Scientist: The target is a flavin reductase family protein from Pseudomonadota: MRSHPTPADFPALFFRSALGRFPTGVTVITAEHPDAGTPLGLTISSFSSVSLEPPMVLWTLTHTAASLSAFKKLDRYVIHVLSASQVDLARRFAKGPQAERFTGLALERAPNGTLMLADTHCAAWFECHNTQRHEAGDHTIFVGQVEHCHRQLLSPLIYHAGDFELTPGSEPLSRN

The starting nanobody, numbered sequentially along its chain, is: EVQLVESGGGLVQAGGSLRLSCVASGIITDDSLMAWYRQPPGNERDWVATIWRDSIKYADSVKGRFTVSRDNAKNTLYLQMNSLEPEDTATYYCWDILRNIWGQGTLVTVSS

Predicted structure:
């Protein structure tokens, strides 16, 4: 018996639709570009917990992302778990030139100096020191140890079937 | 609130020099994270240089030709541009990154 996987019998688009049956939260990850010193930010729905002791999380980034080379060099970032009121923030950080993503947003430094969004209404944030990178197909897995975190009891933003949704059973929230 | 005003742009021959100034209406310190960007005609805004404390970083296209400096007593950020090339033609902006405040820009035109 060979210990290698059987080739897929489905197209990539079908696979994506199957993955979309699993709803996720939505995050915005911020950092300082290692070469330019300018802010980086991107929307990620692949966030997951890894360990409680030590406290660790992971997320993944596609190899086609313009910021991949920067994240392969930098060791510190802040992960913001978005609330239901932050759909526009999620959309803004999904595309476009980096400086334009931050329009209208002030920044601050998290307790260990990592760039983060100031005065956000996010449900949680995690200041991370990245400890591991693993290549997996067309993505890189980033594993970070959490140094500082904060949370608010807000309804989270949900990503489901390729779209953003409110918490199940609740009324749509007004935009800010 | 704090405003940034760039000046010093103009028309210059290739090989020439210009010094741009960015004057802040508020206090600039060594902990200010400041950058220069430029927008060539019909193109997107490109990063030029960043200064924070003693750390100054430059885009490869300007390294060795451009120098950033800061005078905290005057709340002013400078961009000294030497050996200018027609490809340096752009509107130049300064950015106070943490406050997220941009200047209005100053046009630099480099003729061949």

All structures and binding outcomes here are computational estimates, and none has been measured.

In the first round, the binder's CDR3 residue Asn100 touches target Leu105 and hydrogen bonds to the backbone of Phe102 and Leu105. Would Asn100 to Asp make a stronger or weaker binder?

Colleague: Much weaker, by prediction, with no reliable placement on the target. Asp cannot donate hydrogen bonds as the amide can, and its charge may sit badly near backbone carbonyls.

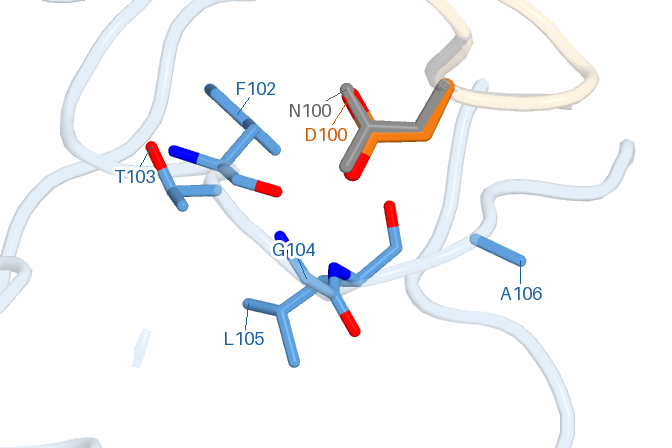
Asn100 to Asp, overlaid on the earlier pose near target Phe102 and Leu105, with the old side chain gray, the new orange and target residues blue. Each close-up shows one of several predicted models, with close polar atoms joined by dashes; some don't hold up in repeat predictions, and the text doesn't count them.

Scientist: Does binding get worse or better with Asn100 to Arg, at that same target loop?

Colleague: Far worse, most likely, and again the pose is uncertain. Arg can donate hydrogen bonds but may be too long here. The starting design remains the reference, meaning the best so far.

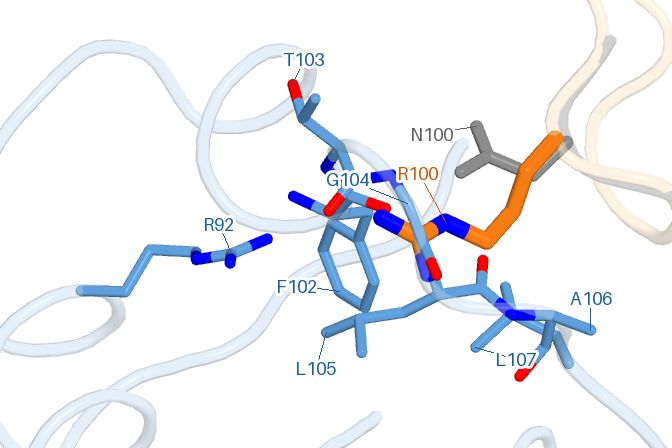
Asn100 to Arg, overlaid on the earlier pose near target Arg92, Phe102 and Leu105.

Scientist: In CDR1, the binder's Leu33 rests against target Leu115. Briefly: Leu33 to Tyr and binding?

Colleague: No appreciable effect is predicted, so Leu stays. Tyr keeps Leu115, reaches target Glu32, Gly37 and Arg109, and hydrogen bonds to the Gly37 backbone. Binder Leu98 also picks up target Glu108. These added contacts don't explain the unchanged result.

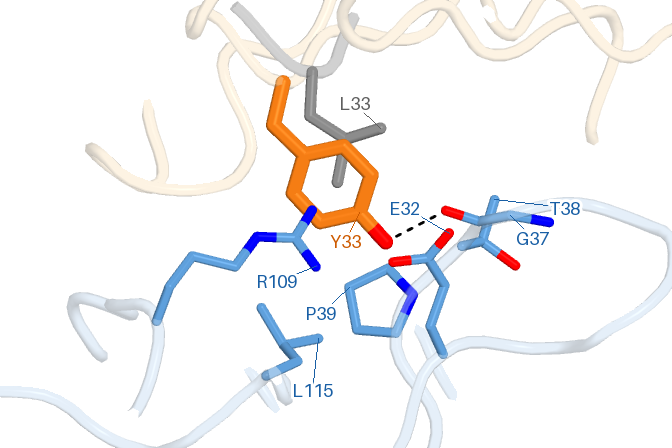
Leu33 to Tyr, with target Glu32, Gly37, Arg109 and Leu115.

Scientist: The binder's Thr50, in CDR2, hydrogen bonds to the backbone of target Ala36 and touches Gly37. True or false: Thr50 to Ser would favor binding.

Colleague: False; it is predicted to disfavor binding strongly, and no dependable pose emerges. Ser keeps the hydroxyl, so Thr's methyl probably matters, perhaps by filling space or orienting that hydroxyl.

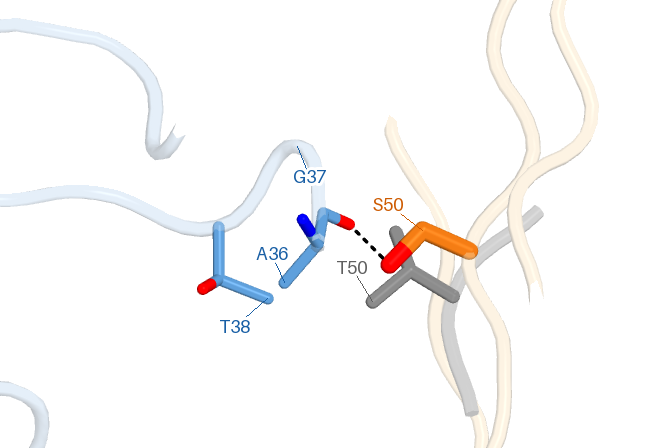
Thr50 to Ser, with target Ala36, Gly37 and Thr38.

Scientist: Compared with the reference, does Thr50 to Leu improve binding beside Ala36 and Gly37?

Colleague: No, predicted binding declines sharply, and the placement is unreliable. Leu lacks the hydroxyl and probably needs more room than this target loop offers. We keep Thr.

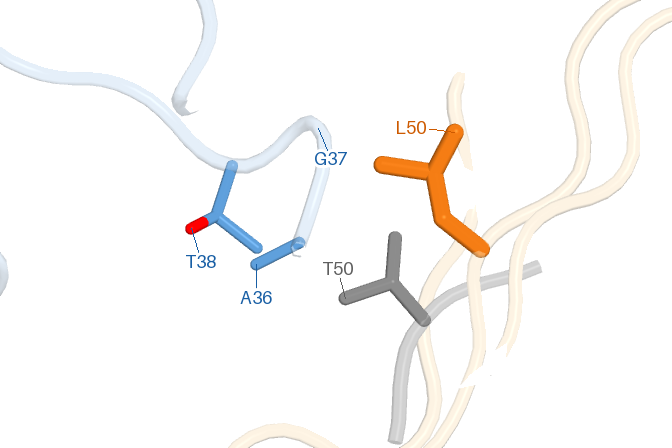
Thr50 to Leu, beside target Ala36 through Thr38.

Scientist: In CDR3, the binder's Leu98 lies against target Leu107, and their backbones share a hydrogen bond. Would ordering Leu98 to Met give me a better binder?

Colleague: Yes, a better one is expected, and it becomes the reference. Met preserves both interactions and also reaches target Glu108 and Leu115. Its longer, flexible, nonpolar side chain seems to cover these strand residues more fully.

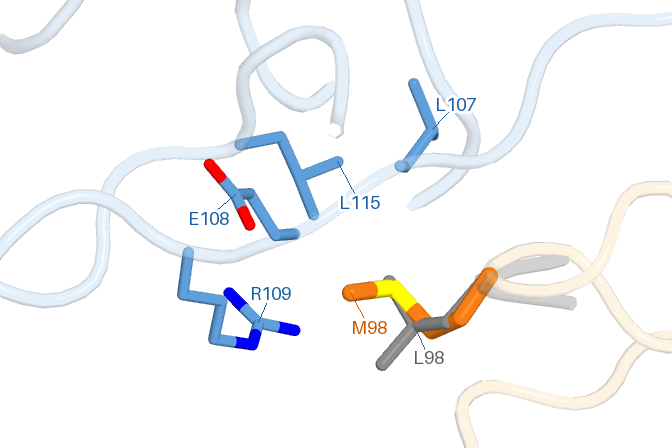
Leu98 to Met, with target Leu107, Glu108 and Leu115.

Scientist: Next door, the binder's Ile97 contacts target Thr38 and Pro39. Would you call Ile97 to Glu stronger or weaker?

Colleague: Much weaker in the prediction, with no trustworthy pose, so Ile stays. Proline's ring offers a nonpolar surface, and a carboxylate there would probably shed water without finding a partner.

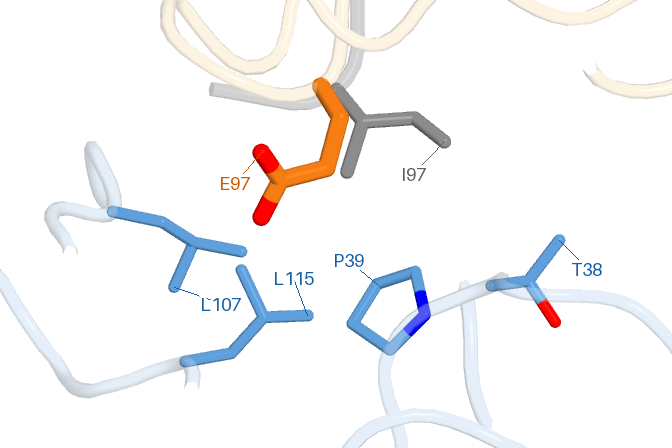
Ile97 to Glu, overlaid on the earlier pose near target Thr38 and Pro39.

Scientist: The binder's Trp52, in CDR2, leans on target Arg109. Is binding worse or better with Trp52 to Tyr?

Colleague: Better, most likely, and Tyr52 joins Met98 in the reference. It still lies against Arg109 and now hydrogen bonds to it too. Aromatic rings pair well with arginine, and the smaller ring may fit more comfortably, though this round cannot separate shape from hydrogen bonding.

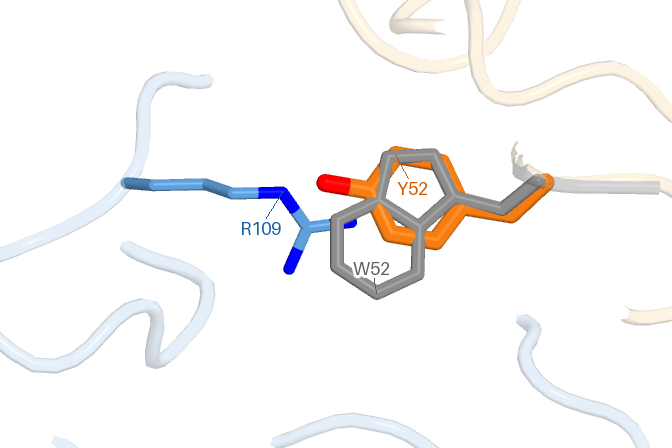
Trp52 to Tyr, with target Arg109.

Scientist: The binder's Trp95, in CDR3, covers target Pro39 and Ala99. What does Trp95 to Tyr do to binding?

Colleague: It impairs predicted binding, so Trp stays. Tyr makes no consistent target contact. Binder Tyr37 also loses target Thr38, and binder Asn100 touches target Gly104 but loses both its hydrogen bonds to the target backbone. The larger indole probably bridges this patch and steadies its neighbors.

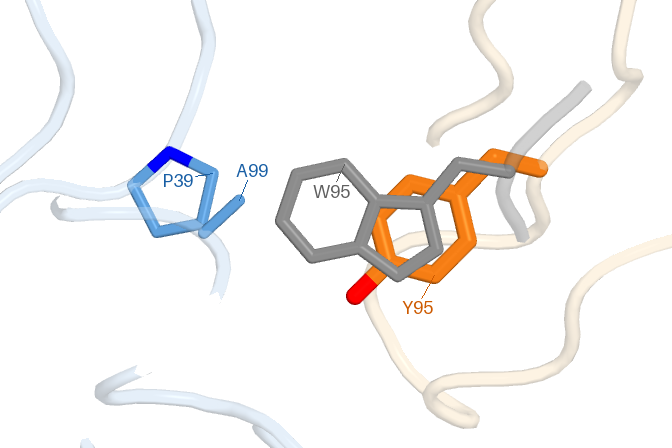
Trp95 to Tyr, with target Pro39 and Ala99.

Scientist: The binder's Met98 touches target Leu107, Glu108 and Leu115, with a backbone hydrogen bond to Leu107. True or false: Met98 to Asn would favor binding.

Colleague: False; predicted binding falls steeply, and the pose is uncertain. Asn could in principle keep the backbone bond, but a short polar side chain probably covers the two leucines poorly.

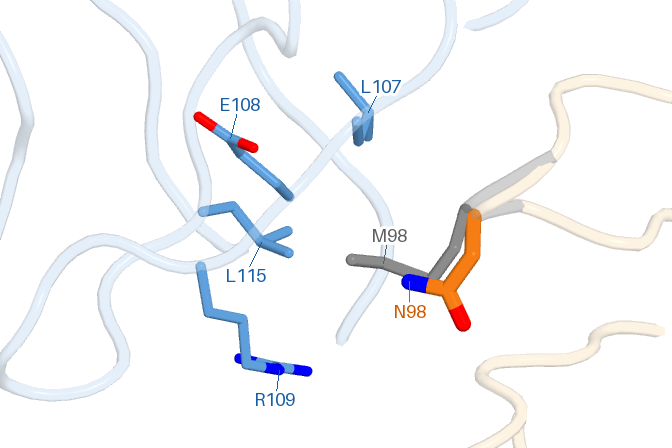
Met98 to Asn, overlaid on the earlier pose near target Leu107, Glu108 and Leu115.

Scientist: Against those same target residues, does Met98 to Asp improve on the reference?

Colleague: No, computed binding declines greatly, again without a credible placement. Nearby Glu108 might repel Asp, but neutral Asn fares badly too, so lost nonpolar contact is the simpler inference. Met stays.

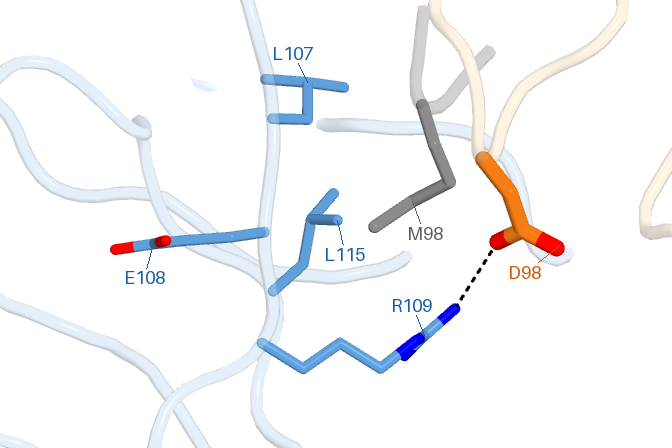
Met98 to Asp, with target Leu107, Glu108 and Leu115.

Scientist: The binder's Asn100 still touches target Leu105 and bonds to the backbone of Phe102 and Leu105. Would ordering Asn100 to Gly give me a better binder?

Colleague: Yes, a far better one by prediction, and Gly100 enters the reference. The old contacts give way to a hydrogen bond between its backbone and that of target Gly104. Binder Trp95 gains target Phe102, while the binder's framework Trp102 now touches and hydrogen bonds to target Thr103. Removing the side chain may let CDR3 bend and settle closer, which would also fit the poor results with Asp and Arg.

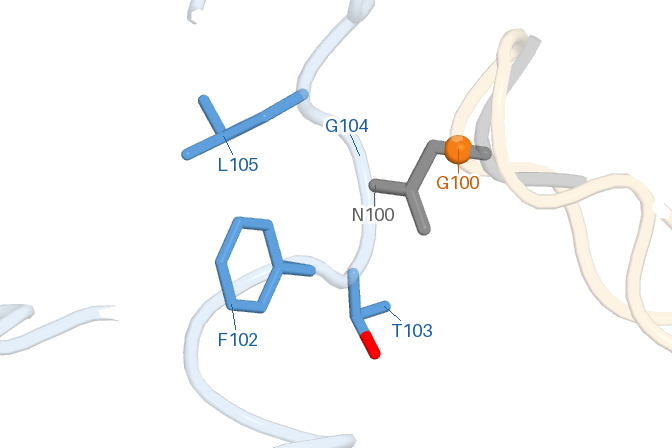
Asn100 to Gly, with target Phe102 through Leu105.

Scientist: The binder's Tyr52 both rests on target Arg109 and hydrogen bonds to it. Would Tyr52 to Phe be stronger or weaker?

Colleague: Neither; predicted binding is comparable, and we keep Tyr. Phe retains the contact without the hydrogen bond. That suggests the earlier gain over Trp owes more to the ring's fit than to the hydroxyl.

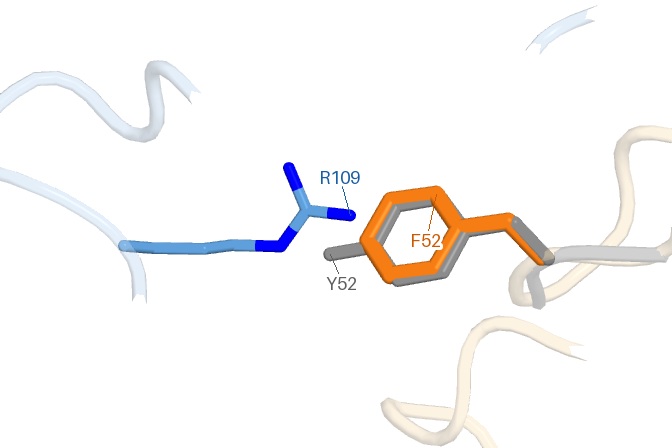
Tyr52 to Phe, with target Arg109.

Scientist: Back at the binder's Thr50, which bonds to the target Ala36 backbone and touches Gly37, does Thr50 to Ile make binding worse or better?

Colleague: Far worse, most likely. Ile loses both interactions and touches target Thr38 instead. It branches like Thr but is larger and has no hydroxyl. Together with Ser and Leu, it suggests this site needs both Thr's hydroxyl and its compact branched shape.

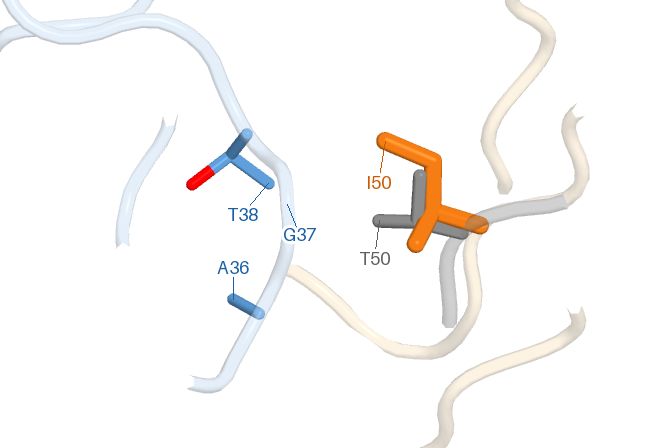
Thr50 to Ile, with target Ala36, Gly37 and Thr38.

Scientist: The binder's Gly100 makes its backbone hydrogen bond to target Gly104. Briefly: Gly100 to His and binding?

Colleague: Severely impaired, in the prediction, so Gly stays. His touches target Gly104, Leu105 and Ala106 and hydrogen bonds to the Ala106 backbone, but the bond to Gly104 is gone. Its ring probably prevents the close approach that Gly allows.

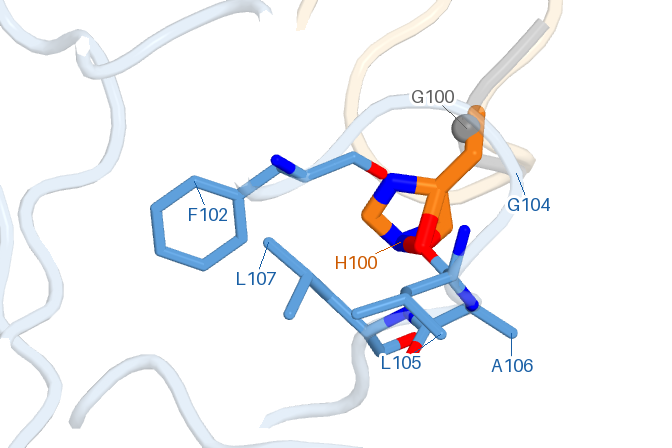
Gly100 to His, with target Gly104, Leu105 and Ala106.

Scientist: In the reference, the binder's Ile97 now touches just target Pro39. True or false: Ile97 to Gln would favor binding.

Colleague: False; it is expected to disfavor binding heavily. Gln touches both target Thr38 and Pro39, so the contacts alone don't explain the drop. With Glu also faring badly, the likely problem is replacing a branched nonpolar side chain with a polar one, charged or not.

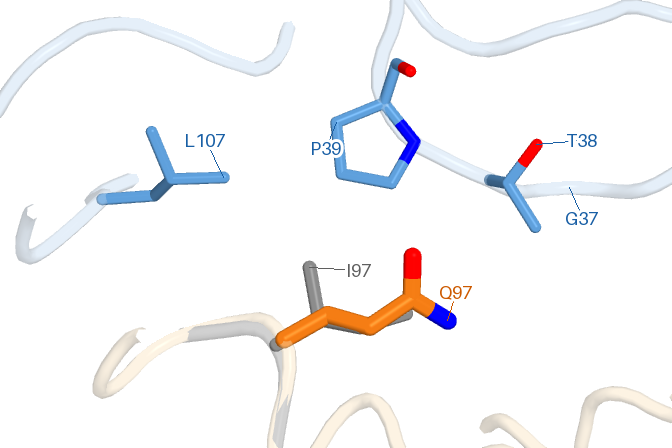
Ile97 to Gln, with target Thr38 and Pro39.

Scientist: Which design comes out best overall?

Colleague: The one carrying three mutations: Trp52 to Tyr, Leu98 to Met and Asn100 to Gly. It is predicted to bind far better than the start, and its modelled interface is confident. Its sequence is: EVQLVESGGGLVQAGGSLRLSCVASGIITDDSLMAWYRQPPGNERDWVATIYRDSIKYADSVKGRFTVSRDNAKNTLYLQMNSLEPEDTATYYCWDIMRGIWGQGTLVTVSS

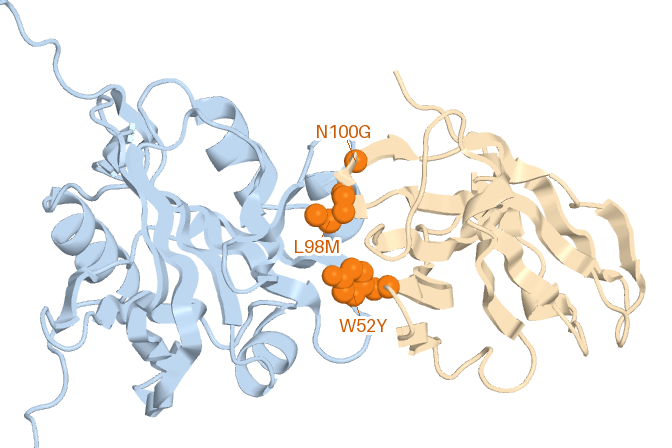
The whole final complex, with the target pale blue, the binder pale orange and the side chains that differ from the start as orange spheres.

Scientist: What does this target want from a binder?

Colleague: The predictions favor nonpolar coverage combined with hydrogen bonds to the target's backbone. In CDR3, that means the large Trp95 over target Pro39, Ala99 and Phe102, the nonpolar Ile97 against Pro39, and the flexible Met98 across Leu107 and Leu115. Binder position 100 does best as Gly, its backbone meeting target Gly104.

In CDR2, they favor Thr50 beside target Ala36 and Gly37, and a single aromatic ring, Tyr or Phe, at position 52 against Arg109. CDR1 position 33 accepts either Leu or Tyr. The binder's Tyr37, Trp47, Lys57 and Trp102 also contact the target, but no round tests them.

The predictions disfavor polar or acidic side chains at binder positions 97 and 98, shrinking Trp95 to Tyr, swapping Thr50 for Ser, Leu or Ile, and bulk or charge at position 100. Extra contacts alone are a poor guide: Tyr33 and His100 both touch more target residues, and neither improves predicted binding.